Scientist: The target is a glutaredoxin family protein from Alicyclobacillus, with this sequence: MAKVKVYASSTCVYCRKAKEFLKQNEVDYEEVDVMTEIGKHELEKLGFNVVPILLIDDQVIRGFNKVAIQEALHLDMTTP

The starting binder is a nanobody, numbered sequentially along its chain: QVQLVESGGGSVQAGGSLRLSCAASGSTLSFYNMAWFRQAPGKGREGVAVIADKPYYADAVKGRFTISQDNAKNTLYLQMNSLKPEDTAMYYCAALPQGVFLGPRFTPEDVDYWGQGTQVTVSS

In silico complex, binder last:
């Protein structure tokens, strides 16, 4: 299974879309809330200034890009 | 990756109109917040218009410029009416992530992909 982490805020419509897309595809993920001091600091330490950020194994996806997310997950969805 | 190619630039007298096009390949425009930026001589690159949840415009072009896109043709447009000499610049197509940025709108450093630019020259 792919290791998925999502940096998000509660006020971000694209973050909600990204999380809904992952749930619809039965993908488990860890969420980091960038509205918290710890979450904001973690995002800044990684050098990002946008949400959502999706970390899928070794890949970074900036913003909600459905095809990029599907492609990053492809390796984990091809083998039962 | 995404490739962006602008066209439609040229020279026009003040008060005239131009329509810029940006053809995209390598991905579909619907996965990005597509934008136009411009750069006048001796100035930094500045935002003109972006399509996010709705179109947003720089104050200097509101009411005169219209951003639109045709997803079937994978092409972004900028209709520029009532052109002024201060609109003279190199115009760039830009693709931004679909997200919320923590900084100001129209920050060039936030752009994922740039086109090569098309020159617009407005003479008085």
């Amino acid at each position: 299974m792919a290791k998925v982490k999502v940096y998000a805020s509660s006020t971000c419509v694209y973050c909600r879309k990204a999380k809904e897309f992952l749930k619809q595809n039965e993908v488990d993920y860890e969420e980091v809330d960038v509205m918290t001091e710890i979450g904001k600091h973690e995002l800044e330490k990684l050098g990002f200034n946008v949400v959502p950020i999706l970390l899928i194994d070794d890949q970074v996806i900036r913003g909600f890009n459905k095809v990029a997310i599907q492609e990053a997950l492809h390796l984990d969805m091809t083998t039962p | 990756q995404v490739q962006l190619v602008e066209s439609g630039g040229g020279s026009v007298q003040a008060g005239g109109s131009l329509r810029l096009s940006c053809a995209a390949s390598g991905s579909t425009l619907s996965f990005y917040n597509m934008a136009w930026f411009r750069q006048a001589p001796g100035k930094g690159r500045e935002g003109v218009a972006v399509i996010a949840d709705k179109p947003y415009y720089a104050d200097a072009v509101k009411g005169r410029f219209t951003i639109s896109q045709d997803n079937a043709k994978n092409t972004l447009y900028l209709q520029m009416n009532s052109l002024k000499p201060e609109d003279t610049a190199m115009y760039y197509c830009a693709a931004l992530p679909q997200g919320v940025f923590l900084g100001p709108r129209f920050t060039p450093e936030d752009v994922d992909y740039w086109g090569q630019g098309t020159q617009v020259t407005v003479s008085s």

Colleague: All structures and outcomes here are computed predictions, with no experimental check.

Scientist: Is the P97A+D112T candidate predicted to bind the target more strongly?

Colleague: No, it is predicted to bind far more weakly. In the binder's CDR3 loop, Pro97 rests against the target's Arg62, and Asp112 forms a salt bridge with it. The candidate cannot be placed reliably, perhaps because it gives up both proline's rigidity and aspartate's charge. The starting design remains the baseline.

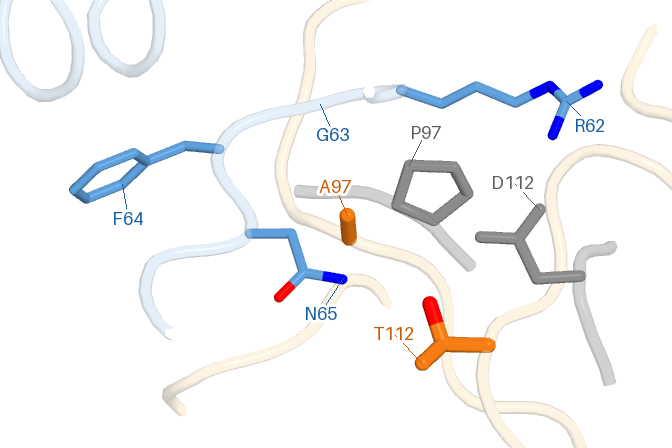
P97A+D112T near target Arg62 and Asn65, with old side chains gray, new ones orange and target residues blue. The close-ups each come from a single predicted structure, whose polar contacts are dashed; the text counts only contacts that most of the models share.

Scientist: Is D53I+Q98F expected to bind less well than the baseline?

Colleague: Yes, much weaker binding is predicted. Binder Asp53, in CDR2, only grazes target Tyr14, while Gln98 in CDR3 lies against that ring and makes a backbone hydrogen bond with target Phe64. With both polar residues turned hydrophobic, no dependable binding position emerges, so the cause is unclear.

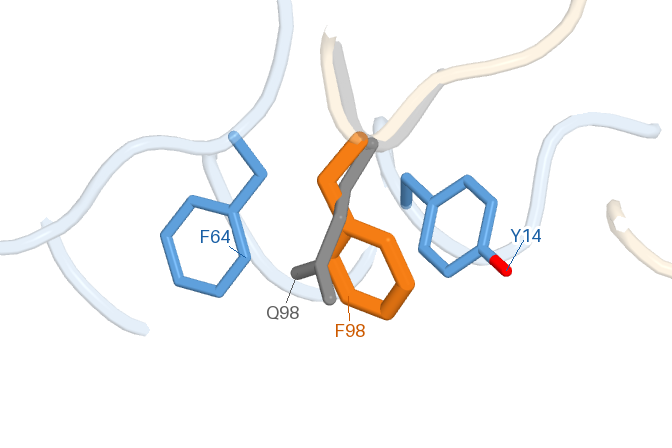
Q98F with target Tyr14 and Phe64.

Scientist: Explain what F31I+D53E+G99A does to binding.

Colleague: It enhances predicted binding and becomes the baseline. In CDR1, Ile31 keeps phenylalanine's contact with target Val67 and adds Asn65. Ala99 settles against target Val50, which glycine only brushed, while Glu53 still just skims target Tyr14. Binder Asp110 also gains a salt bridge to target Arg62. Closer packing may help, but no single mutation can take the credit.

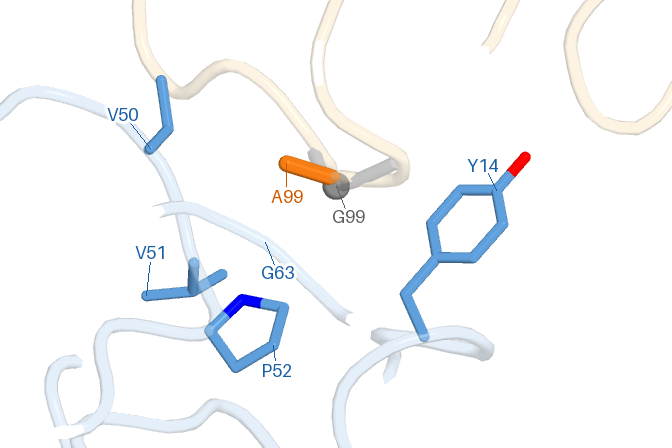
G99A among target Tyr14, Val50, Val51 and Pro52.

Scientist: Would F101L+L102F be a gain or a loss?

Colleague: A predicted loss. At CDR3 position 101, leucine meets target Val50 as phenylalanine does. Phe102 keeps leucine's packing and backbone hydrogen bond with target Asn49, and also reaches Val34, Leu43 and Val51. That broader hydrophobic contact looks attractive, so the contacts do not explain the decline.

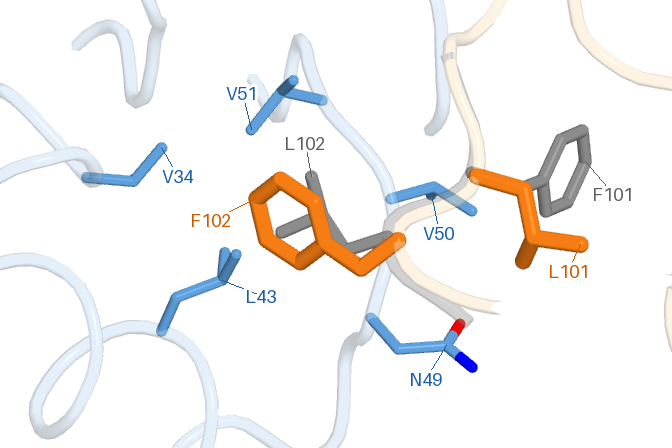
F101L+L102F with target Val34, Leu43, Asn49, Val50 and Val51.

Scientist: What is your best estimate: does P97G+A99G strengthen, weaken or preserve predicted binding?

Colleague: It weakens it greatly, by this estimate. Binder Pro97 and Ala99 normally lean on target Arg62 and Val50, respectively, and the candidate has no trustworthy placement. Glycines offer no side chain for packing and may leave CDR3 too flexible.

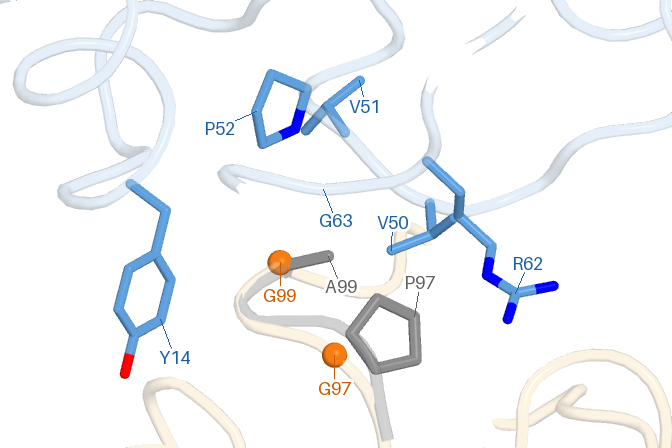
P97G+A99G near target Val50 and Arg62.

Scientist: Is P97L+A99V+D110Y predicted to bind more strongly?

Colleague: No, as modelled it appears to bind more weakly. Leu97 touches target Asn65 instead of Arg62, while Val99 stays against target Val50. In CDR3, Tyr110 spreads over target Phe48, Val50 and Arg62 and hydrogen bonds to Asn49, but cannot make aspartate's salt bridge. The added surface may not repay what is lost around the arginine.

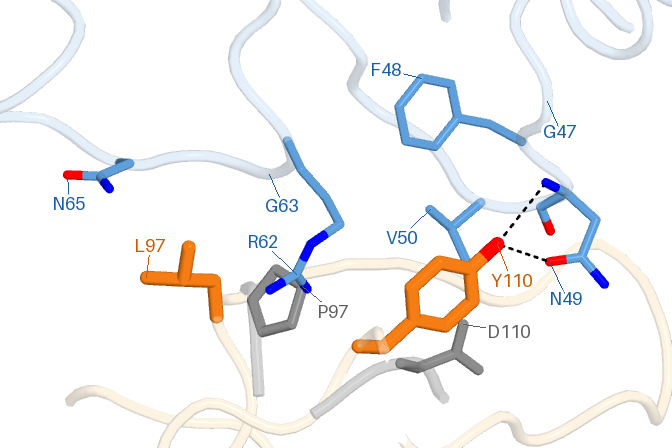
P97L+D110Y with target Phe48, Asn49, Val50, Arg62 and Asn65.

Scientist: Is poorer binding predicted for F101L+D112N than for the baseline?

Colleague: Yes, weaker binding is expected. Leu101 again retains the contact with target Val50, but neutral Asn112 trades the salt bridge for a faint touch on target Arg62. Lost charge is a plausible cause, although both candidates carrying F101L fall back, so the aromatic ring may matter too.

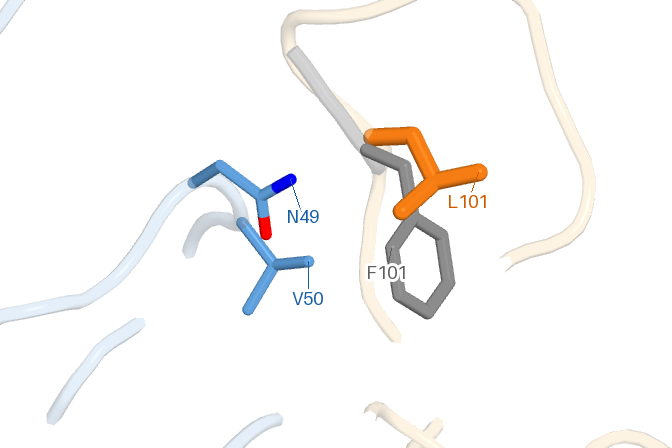
F101L beside target Asn49 and Val50.

Scientist: What does P97D+D110N do to binding?

Colleague: It impairs predicted binding severely. Asp97 stays against target Arg62 and adds a salt bridge, while Asn110 loses both the salt bridge and the backbone hydrogen bond that aspartate makes there. Apparently, moving the charge cannot replace the original arrangement, perhaps because proline also shapes the loop.

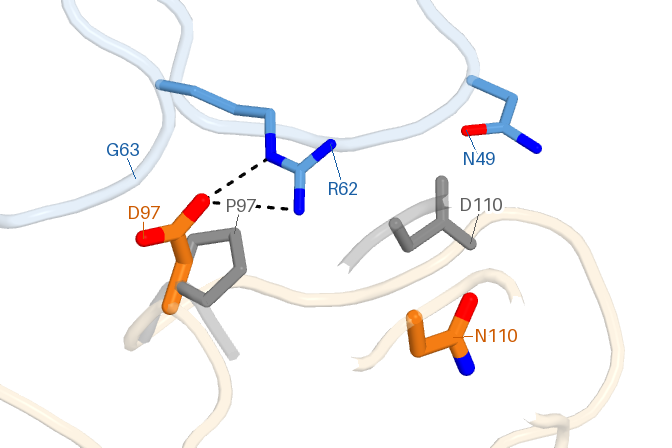
P97D+D110N with target Asn49, Arg62 and Gly63.

Scientist: Is L102A+D112P a gain or a loss?

Colleague: A large predicted loss, with no reliable bound arrangement. Alanine removes most of the side chain that binder Leu102 lays against target Asn49. Proline removes the charge pairing Asp112 with target Arg62 and restricts the backbone. Either could be responsible.

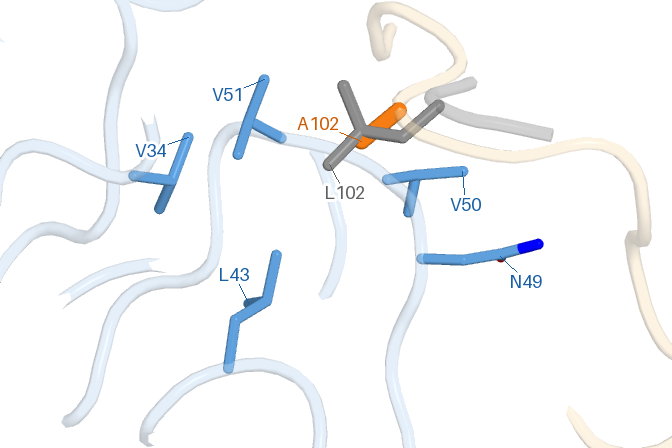
L102A near target Leu43, Asn49 and Val51.

Scientist: Would you estimate that L29I+A99G+G103D strengthens, weakens or preserves predicted binding?

Colleague: It weakens it sharply, by this estimate. CDR1 position 29 has no persistent target contact with either residue. Gly99 gives up alanine's snug fit against target Val50, and Asp103 in CDR3 only skims target Asn49, as glycine does. These small contact changes hardly account for so large a drop.

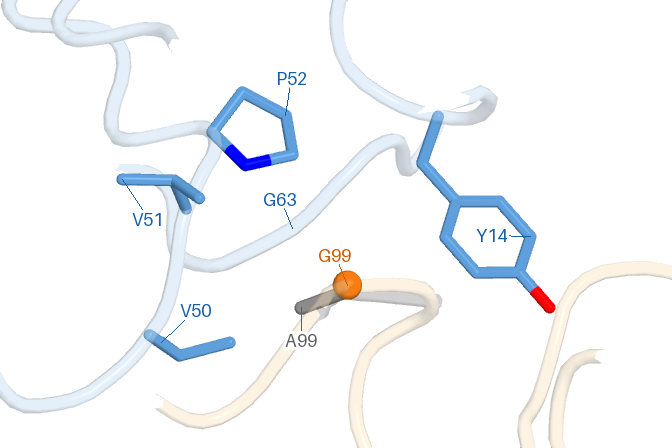
A99G among target Tyr14, Val50, Val51 and Pro52.

Scientist: Is Y32F+N33S+D110R predicted to bind more strongly?

Colleague: No, its predicted binding is far weaker. In CDR1, Phe32 stays as marginal to target Asn65 as tyrosine, and the shorter Ser33 loses asparagine's hydrogen bond to target Tyr14, though binder Ala52 gains one through its backbone. Arg110 hydrogen bonds to target Asn49 and keeps the backbone link to Arg62, but the salt bridge goes. Placing a positive charge beside that arginine is probably unfavorable.

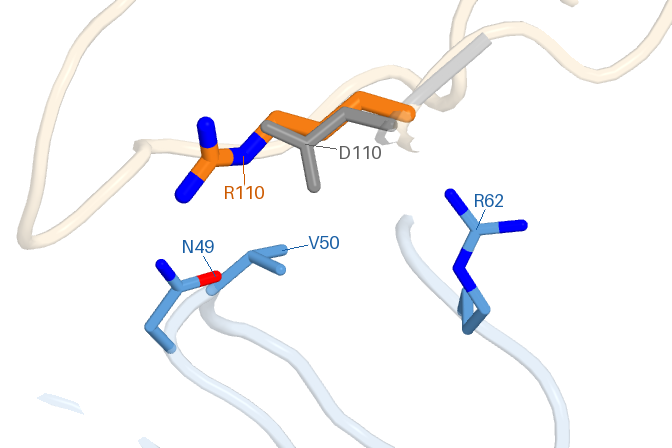
D110R with target Asn49, Val50 and Arg62.

Scientist: Would I31N+A99G be expected to bind less well than the baseline?

Colleague: No, comparable binding is predicted, and the baseline stays. Asn31 keeps target Asn65 but loses Val67, and Gly99 again only brushes target Val50. Binder Asp110 exchanges its salt bridge for a hydrogen bond to target Asn49. Glycine at 99 can thus be tolerated, suggesting that the earlier large losses with A99G involve its companion mutations.

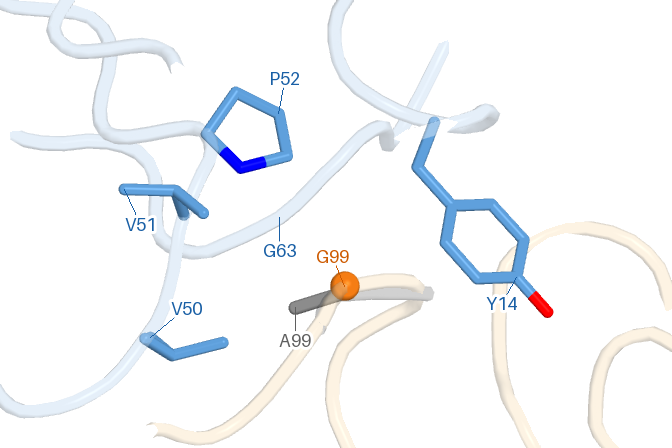
A99G beside target Tyr14, Val50 and Pro52.

Scientist: Explain the effect of G103K+D112N on binding.

Colleague: It badly impairs predicted binding. Unlike glycine, Lys103 lies against target Asn49 and bonds to it through the backbone, and binder Leu102 and Arg105 gain contacts nearby. However, Asn112 loses the salt bridge to target Arg62, and binder Asp110 exchanges its backbone bond there for packing. Both D112N candidates decline, which points toward that charge without isolating it.

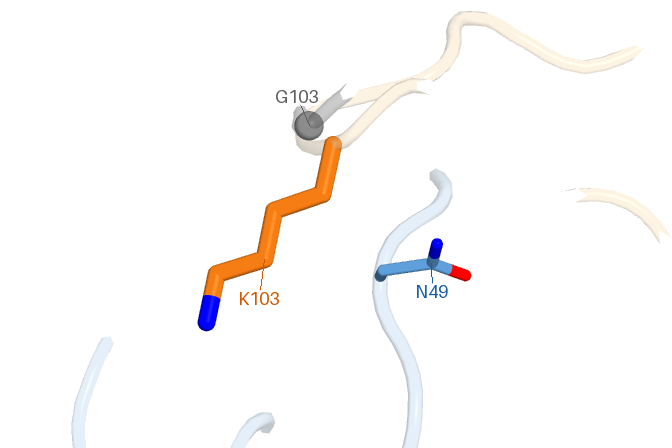
G103K beside target Asn49.

Scientist: Would Q98L+F101Y be a gain or a loss?

Colleague: A large loss, as modelled. Leu98 preserves glutamine's contact with target Tyr14 and its backbone bond with Phe64, and Tyr101 still meets target Val50. The unchanged contacts leave this unexplained, though both hydrophobic replacements for Gln98 appear in much poorer candidates.

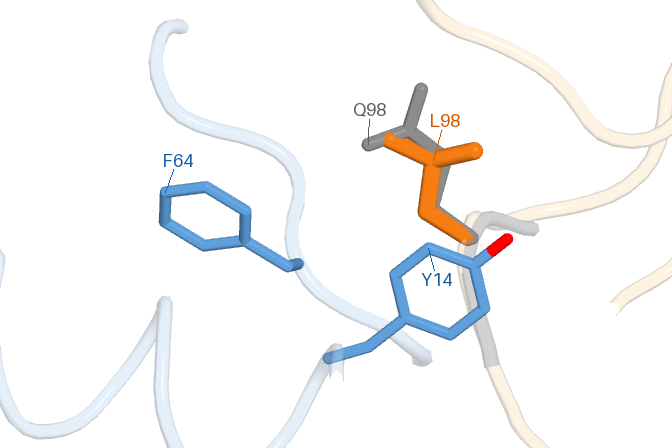
Q98L with target Tyr14 and Phe64.

Scientist: By your best estimate, does V100L+G103H strengthen, weaken or preserve predicted binding?

Colleague: It strengthens it, by this estimate, and becomes the baseline. In CDR3, Leu100 keeps valine's contact with target Cys12 and its backbone bond with Val51, and its longer side chain now nestles against Val51 too. His103 rests on target Asn49 and hydrogen bonds to it, where glycine scarcely reaches. Together these seem to outweigh losing binder Ala99's packing and Asp110's salt bridge.

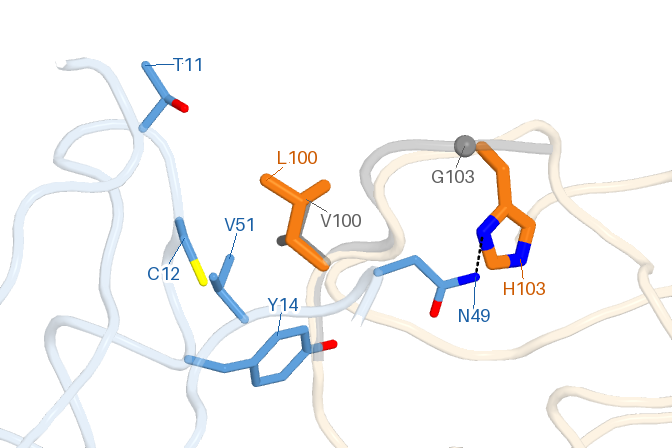
V100L+G103H with target Cys12, Asn49 and Val51.

Scientist: Is A52Y+L100D+L102N predicted to bind more strongly?

Colleague: No, its modelled binding is much weaker. Tyr52 in CDR2 meets target Tyr14 more fully than alanine, but binder Glu53 loses its backbone bond to that residue. Asp100 keeps Cys12 and the backbone bond with target Val51, yet loses leucine's packing there. Asn102 and binder His103 both let go of target Asn49, though Ala99 returns to Val50. Polar replacements for the leucines probably suit this partly hydrophobic surface poorly.

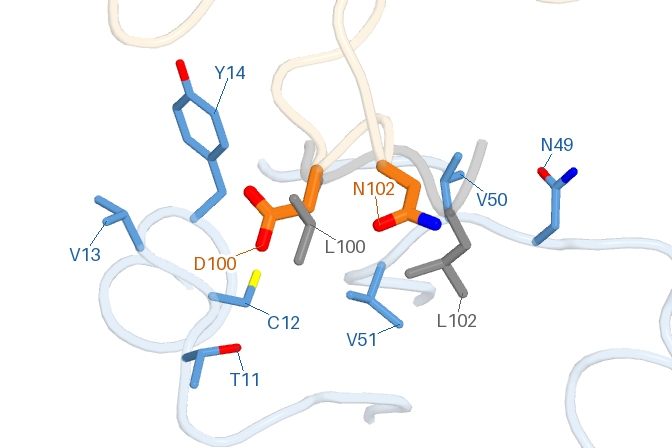
L100D+L102N with target Cys12, Asn49, Val50 and Val51.

Scientist: Which design is best overall?

Colleague: The one carrying F31I+D53E+G99A+V100L+G103H. It is predicted to bind far better than the start, with moderate confidence in its interface. Its sequence is: QVQLVESGGGSVQAGGSLRLSCAASGSTLSIYNMAWFRQAPGKGREGVAVIAEKPYYADAVKGRFTISQDNAKNTLYLQMNSLKPEDTAMYYCAALPQALFLHPRFTPEDVDYWGQGTQVTVSS

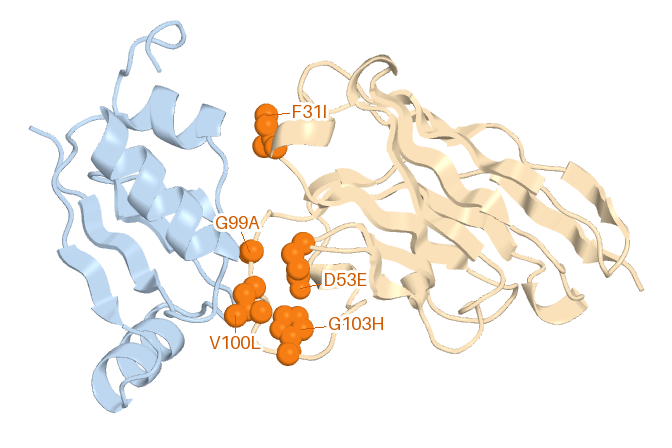
The final complex, with the target pale blue, the binder pale orange and side chains that differ from the start as orange spheres.

Scientist: What does this target want from a binder?

Colleague: The predictions favor a CDR3 that lies along target Asn49 to Val51, held by backbone bonds from binder positions 100 and 102. They favor hydrophobic Leu100, Phe101 and Leu102 there, followed by a His103 that can hydrogen bond to target Asn49. Target Arg62 is best met by rigid Pro97 and acidic Asp112, with Asp110 retained although its salt bridge is dispensable. Around target Tyr14, the preference is for polar binder residues: Gln98, which also bonds to target Phe64 through its backbone, Asn33 and Glu53. Binder Ile31 covers target Asn65 and Val67, though positions 31 and 99 seem more forgiving.

The predictions argue against removing acids near target Arg62, replacing binder Pro97, making Gln98 hydrophobic or making the leucines at 100 and 102 polar. Extra contacts alone do not ensure improvement, and because every mutation comes with others, these preferences for individual positions remain inferences.